Student: Which surface of the target, an ABM domain-containing protein from Thermodesulfobacteriota, does this nanobody cover?

Target: MYFSRVIMGKVDPNKHDEAFALFTDDIIPAARDQEGFRGANLFTNPRTGQFISTTIWKTEEDMISSDKSGYLKGQLDKVANLFTEPPVIDHYNVLY

Starting nanobody: EVQLVESGGGLVQAGGSLRLSCVASGIAIGDLLLAWYRQPPGNERDWVATIWTENTFYADSVKGRFTVSRDNAKNTLYLQMNSLEPEDTATYYCWDEFNHIWGQGTLVTVSS

The two are predicted to dock like this:
């Protein structure tokens, strides 16, 4: 059974392309270096600026360690000024 | 061990003010994503305000009346609540979004 961190948030719609480029060019590559990382998806609504980011982890410990190591904070801080609403971060079990 | 402890709640008349504090131990709060939530009697917890880096965010119901801030030297998150209304009556919690830690809460009662 895999584990997922889900981040839900909203960025300025006029900065959607800037936010997406940071995700693809900086955030995802850094995630691949984390122990237990298994994949990621980014869902966006360009009209509203809403997004859902998912990362998949082999174990719960790997997922939680990436939070506590400062990795997650380091990635989110890169895009903090683009947010119009604060992110919500939750953990999930991946059932299938 | 990381802990968040709220204080400053109490009984206040409508139109009054209170300042809530949330003292962190076991972790430095300077760069954390910190929020205030409130739980009105018999209801679910509602988001109130967030501070993240230099950014602050507020629920529409509290904009212009509440101010979130922090003092890194005292490792303390604050919520300044002005122009209080009876609808602000709730238990107020601080929340660390990165570490998923809740405080124990502090009760605010606003009487008419």
């Amino acid at each position: 059974m895999y584990f997922s961190r889900v981040i839900m948030g909203k960025v300025d719609p006029n900065k959607h392309d800037e936010a997406f480029a940071l995700f693809t060019d900086d955030i995802i590559p850094a995630a691949r270096d984390q122990e237990g990382f298994r994949g990621a998806n980014l869902f966006t609504n360009p009209r509203t600026g809403q997004f859902i980011s998912t990362t998949i982890w082999k174990t719960e410990e790997d997922m939680i360690s990436s939070d506590k190591s400062g990795y997650l904070k380091g990635q989110l801080d890169k895009v903090a000024n683009l947010f119009t609403e604060p992110p919500v971060i939750d953990h999930y079990n991946v059932l299938y | 061990e990381v802990q968040l402890v709220e204080s400053g709640g109490g009984l206040v008349q409508a139109g009054g003010s209170l300042r809530l504090s949330c003292v962190a131990s076991g972790i430095a709060i300077g760069d954390l994503l910190l929020a205030w939530y409130r739980q009105p009697p018999g209801n679910e917890r509602d988001w109130v305000a967030t501070i993240w880096t230099e950014n602050t965010f507020y629920a529409d119901s509290v904009k212009g009346r509440f101010t979130v801030s922090r003092d890194n030297a005292k490792n303390t998150l604050y919520l300044q609540m002005n122009s209080l209304e009876p609808e602000d009556t709730a238990t107020y919690y601080c929340w660390d979004e990165f570490n998923h830690i809740w405080g124990q809460g502090t009760l605010v009662t606003v009487s008419s």

Tutor: It covers a helical stretch including K73, L76, D77 and A80, the loop from F83 to P87, and the strand carrying V88 and I89. Numbering is sequential along each chain, not by an antibody scheme. All structures and outcomes here are computed, not measured. Each design is made from, and compared with, the best so far, called the parent.

Student: Binder F57, in CDR2, lies against target F83, T84, E85 and P86. Does F to L at position 57 improve binding, or is it a liability?

Tutor: It's predicted to be a serious liability. No reliable bound arrangement emerges, but leucine probably covers less of that loop than the broad ring does.

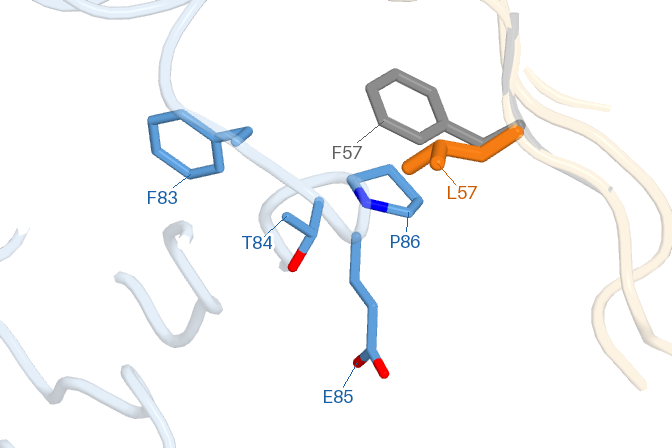
F to L at position 57, overlaid on the parent's pose, with the old side chain gray, the new one orange and target F83, T84, E85 and P86 blue. The close-ups each come from a single predicted structure, whose polar contacts are dashed; the text goes by what most predictions agree on, which may be fewer bonds.

Student: Binder T50, in CDR2, touches target P86. Is binding impaired by T to F at position 50?

Tutor: Yes, predicted binding is badly impaired. The nanobody's placement becomes uncertain; perhaps there is no room for a ring beside P86.

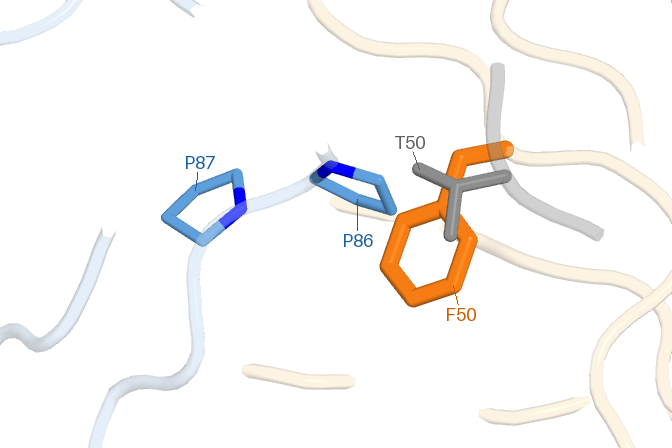
T to F at position 50, with target P86 and P87.

Student: Binder A28, in CDR1, has no lasting target contact. Would A to S at position 28 be expected to raise or lower binding?

Tutor: Neither; it would likely leave binding about the same. Serine doesn't engage the target either, and the parent stays.

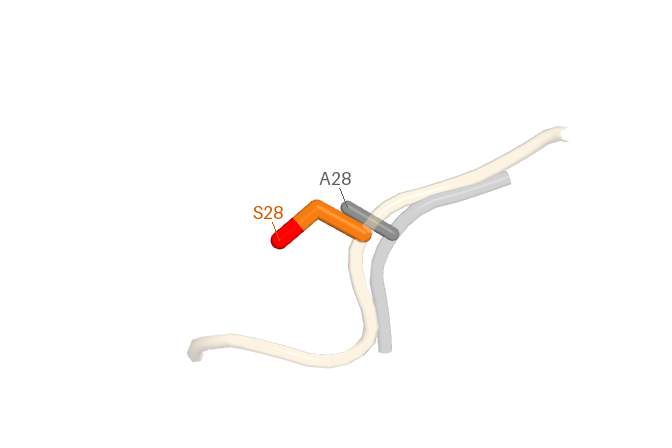
A to S at position 28, with no target residue close enough to draw.

Student: Binder L33, in CDR1, rests on target P87. What's the verdict on L to V at position 33?

Tutor: Unfavorable: weaker predicted binding. The new contacts can't be trusted, but the shorter valine may fall short of the proline.

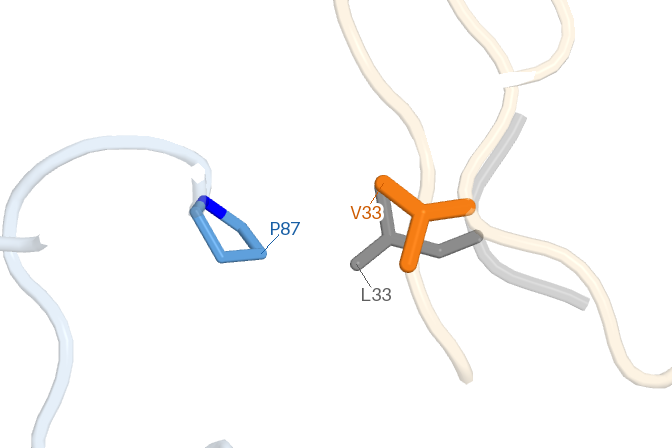
L to V at position 33, with target P87.

Student: Binder T50 touches target P86, while T53, also in CDR2, grazes target D77 and A80. Together, T to Y at position 50 and T to H at position 53 would impair recognition. True?

Tutor: True, modelled recognition is severely impaired, with no convincing complex. Neither change can be blamed alone, though crowding at position 50 would fit the phenylalanine result.

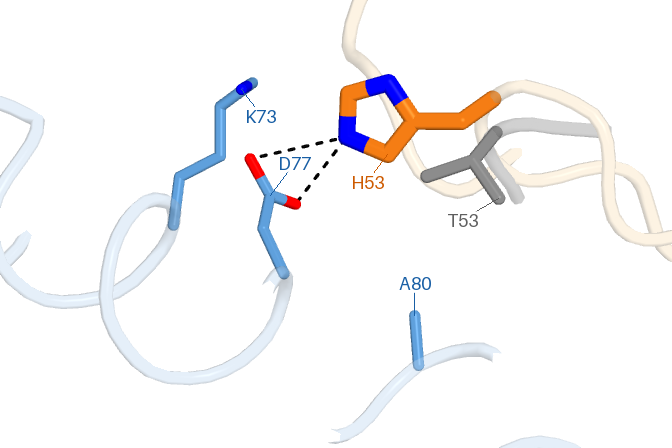
T to H at position 53, with target K73, D77 and A80.

Student: Binder E97, in CDR3, lies along target V88 and I89 and hydrogen-bonds to the I89 backbone. Does E to D at position 97 leave the target bound more firmly?

Tutor: No, far less firmly, by prediction, and the binding geometry is unresolved. Aspartate keeps the charge but is one carbon shorter, so reach to the backbone probably matters.

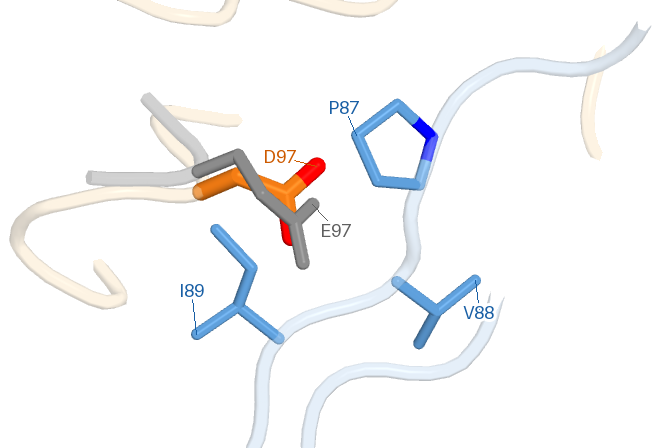
E to D at position 97, with target P87, V88 and I89.

Student: Back to binder F57, which spans target F83 through P86. Does F to V at position 57 help or hurt?

Tutor: It's predicted to hurt greatly. As with leucine, no dependable complex appears, suggesting that being hydrophobic isn't enough without the ring's broad face.

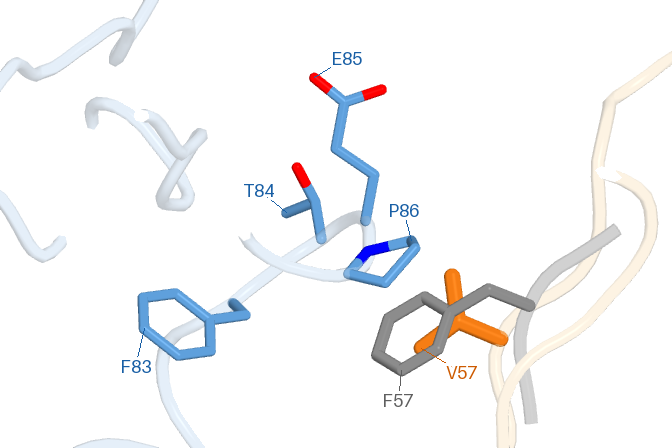
F to V at position 57, with target F83, T84, E85 and P86.

Student: Binder T53 only brushes target D77 and A80. Is binding impaired by T to Q at position 53?

Tutor: Not at all; predicted binding is enhanced, and this design becomes the parent. Glutamine still just skims those residues, and binder D31 now sits near the like-charged target D77, so the contacts don't explain the gain.

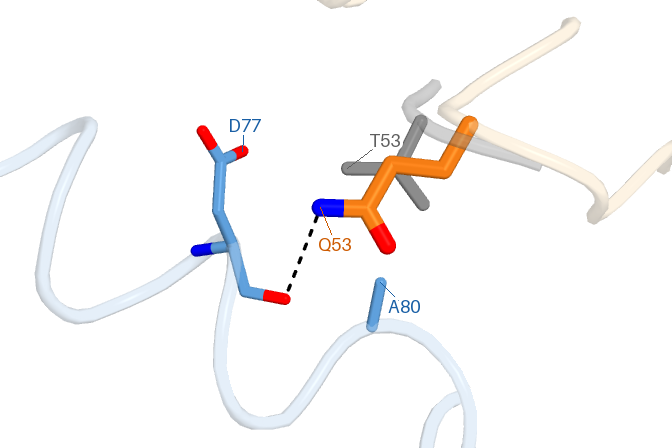
T to Q at position 53, with target D77 and A80.

Student: In this parent, binder H100 in CDR3 hydrogen-bonds to the target's I89 backbone and leans on I89 and H91. Would H to Q at position 100 raise or lower binding?

Tutor: Raise it, the prediction says, so Q100 is carried forward. It keeps the hydrogen bond while losing the packing. Perhaps a flexible amide makes that bond more comfortably than a ring does.

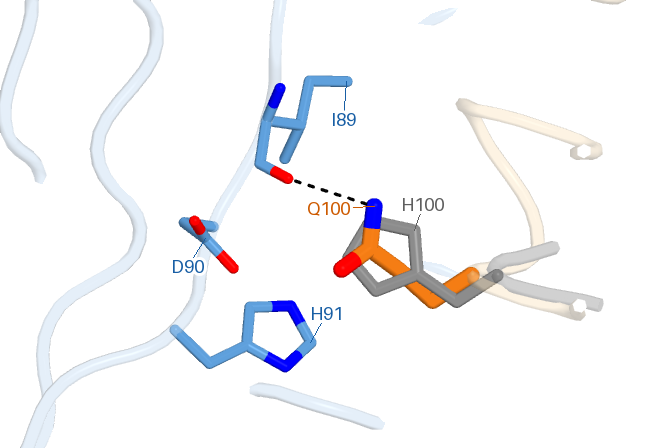
H to Q at position 100, with target I89, D90 and H91.

Student: Its binder neighbor N99 makes no consistent target contact. What's the verdict on N to S at position 99?

Tutor: Unfavorable: computed binding weakens. Serine has no stable contact either, so the interface offers no explanation. Asparagine might help shape CDR3.

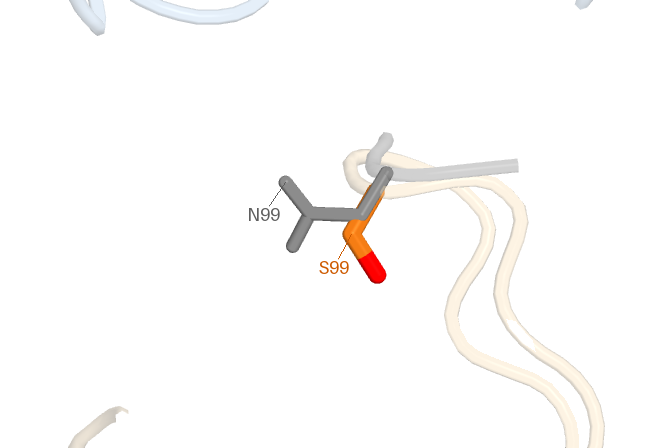
N to S at position 99, with no target residue within drawing range.

Student: Binder E54, in CDR2, also lacks a regular target partner. Suppose I say E to D at position 54 would impair recognition. True?

Tutor: Not true; predicted recognition stays about steady. Aspartate keeps the charge and likewise finds no partner, which may be why. The parent keeps E54.

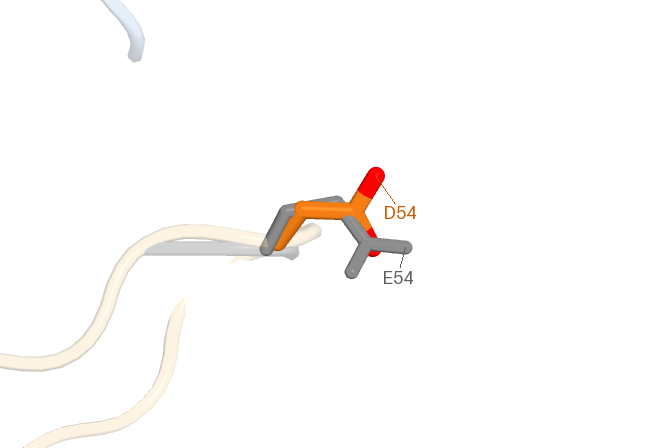
E to D at position 54, with no target residue near enough to show.

Student: Binder A28 still makes no lasting contact. In the current parent, does A to S at position 28 leave the target bound more firmly?

Tutor: No, about as firmly, as modelled. Serine again stays out of the interface, so its hydroxyl seems to add nothing, and A28 remains.

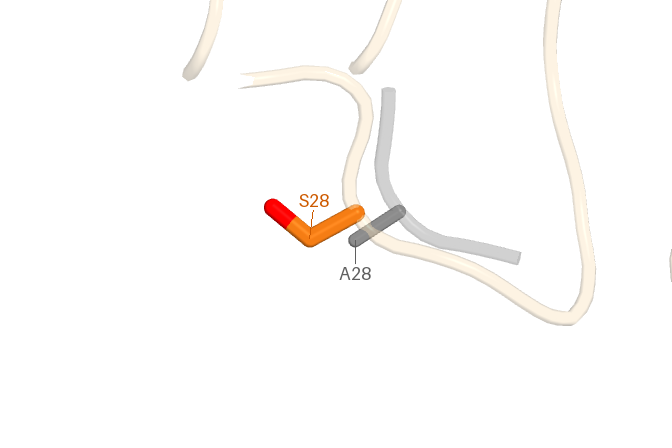
A to S at position 28, with no target residue close enough to appear.

Student: Binder L32, in CDR1, lies against target K73. Does L to D at position 32 improve binding, or is it a liability?

Tutor: It's a major predicted liability. Aspartate hardly reaches K73, and a new hydrogen bond from binder Q53 to target D77 doesn't compensate. An acid beside lysine sounds attractive, but lysine also has a long hydrocarbon stem, which leucine probably suits better.

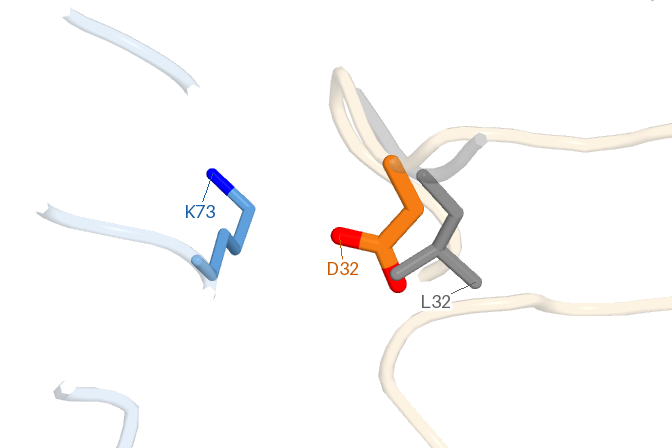
L to D at position 32, with target K73.

Student: In CDR2, binder T50 touches target P86, and N55 skims target A80 and N81. Is binding impaired by T to S at position 50 together with N to F at position 55?

Tutor: No, it's predicted to be enhanced, and both changes enter the parent. S50 still meets P86, F55 settles against A80 and N81, and binder L33 now reaches target P86 too. The ring may cover more helix while serine frees room, but the credit can't be divided.

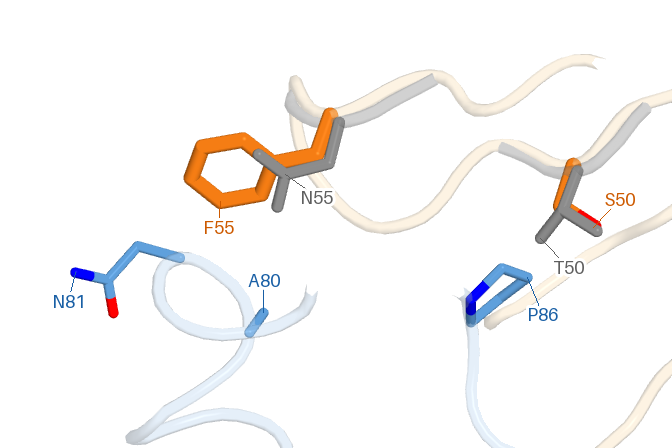
N to F at position 55 and T to S at position 50, with target A80, N81 and P86.

Student: Binder L33 now rests on target P86 and P87. Would L to D at position 33 be expected to raise or lower binding?

Tutor: Lower it, most likely by a lot. No trustworthy placement results. Burying a charge against two proline rings would presumably strip away its water without supplying a partner.

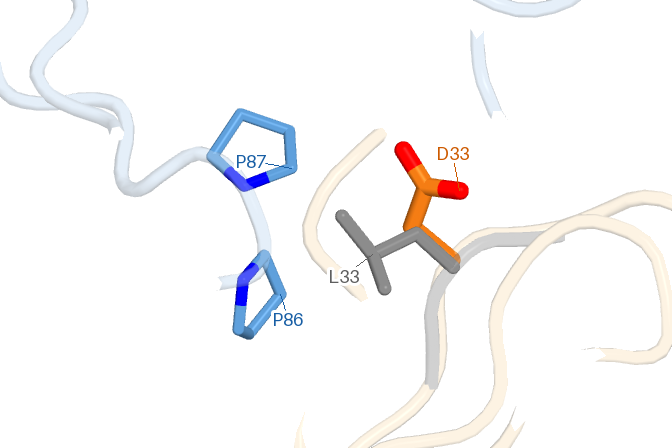
L to D at position 33, overlaid on the parent's pose, with target P86 and P87.

Student: And with that leucine on the same two prolines, what's the verdict on L to F at position 33?

Tutor: Unfavorable: much weaker predicted binding. The ring touches both prolines, but binder L32 loses target K73, so the bulk may displace CDR1. Alongside valine and aspartate, this suggests a need for leucine's size as well as its nonpolar character.

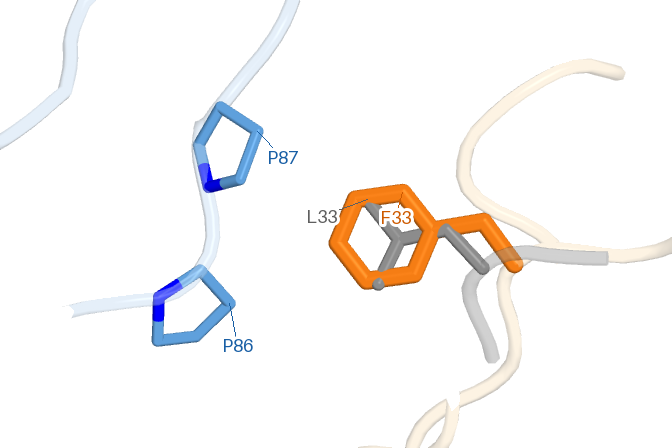
L to F at position 33, with target P86 and P87.

Student: Binder F55 covers target A80 and N81. F to G at position 55 would impair recognition. True?

Tutor: True, according to the prediction. Glycine holds no contact, and binder F57 loses target F83. The ring probably both covers the helix and supports F57, though glycine's flexibility could also contribute.

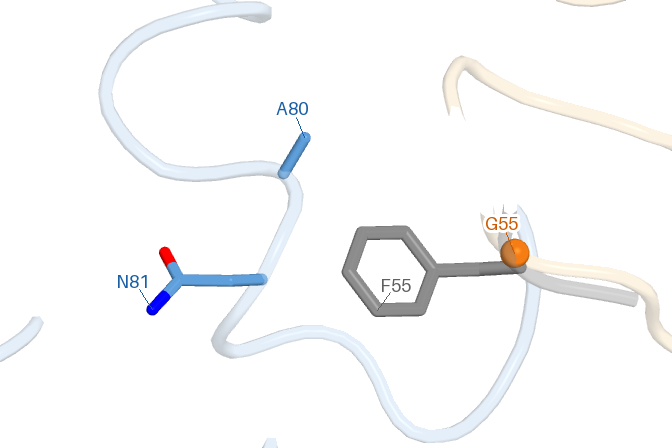
F to G at position 55, with target A80 and N81.

Student: Binder F57 spans target F83 through P86, and Q100 bonds to the target's I89 backbone. I'm curious whether F to Y at position 57 plus Q to E at position 100 leaves the target bound more firmly.

Tutor: No, far less firmly, as computed. Y57 keeps T84, E85 and P86 but loses F83, and binder L33 loses target P86. E100 trades the backbone bond for one to target H91 and sits near the like-charged target D67. Repulsion, disturbed packing or both could be responsible.

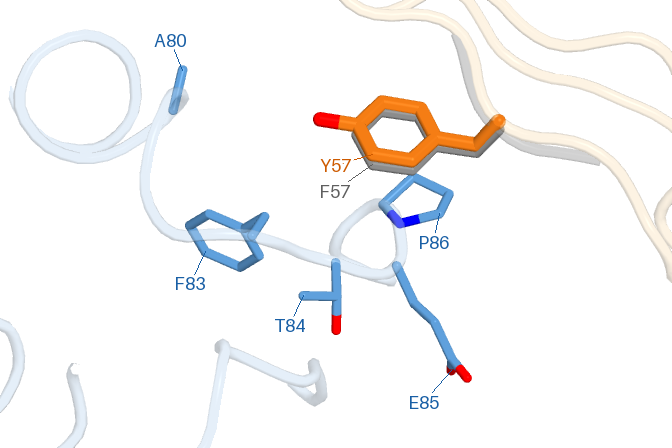
F to Y at position 57, with target A80, F83, T84, E85 and P86.

Student: Which design comes out best overall?

Tutor: The one combining T to S at position 50, T to Q at position 53, N to F at position 55 and H to Q at position 100. Its predicted binding is far better than the starting nanobody's, and its interface is modelled with confidence.

Its sequence is: EVQLVESGGGLVQAGGSLRLSCVASGIAIGDLLLAWYRQPPGNERDWVASIWQEFTFYADSVKGRFTVSRDNAKNTLYLQMNSLEPEDTATYYCWDEFNQIWGQGTLVTVSS

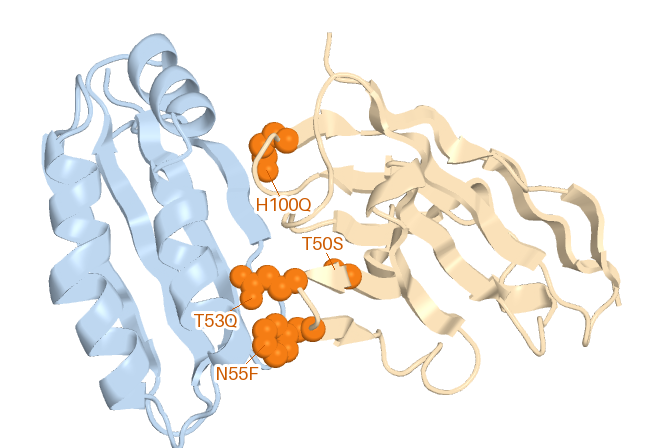
The whole final complex, with the target pale blue, the binder pale orange and side chains that differ from the start as orange spheres.

Student: So what does this target want from a binder?

Tutor: The predictions favor closely fitted, mostly nonpolar cover over its loop: binder F57 across F83 through P86, L33 on both prolines, and framework W47 with a small residue at position 50 beside P86.

Along the target's helix, they favor large hydrophobic side chains: binder L32 on K73, F98 on K73 and L76, W52 on L76 and A80, and F55 on A80 and N81. In the best design, binder D31 also forms a salt bridge with target K73, while W52 hydrogen-bonds to target D77 and Q53 to its backbone. At the strand, they favor polar side chains long enough to reach the target's I89 backbone, as binder E97 and Q100 do.

They disfavor rings at binder position 50, smaller aliphatic residues at 57, glycine at 55, acids at 32 or 33, resizing L33, and shortening E97 or N99. The conservative changes at 28 and 54, which lack stable target contacts, make little predicted difference.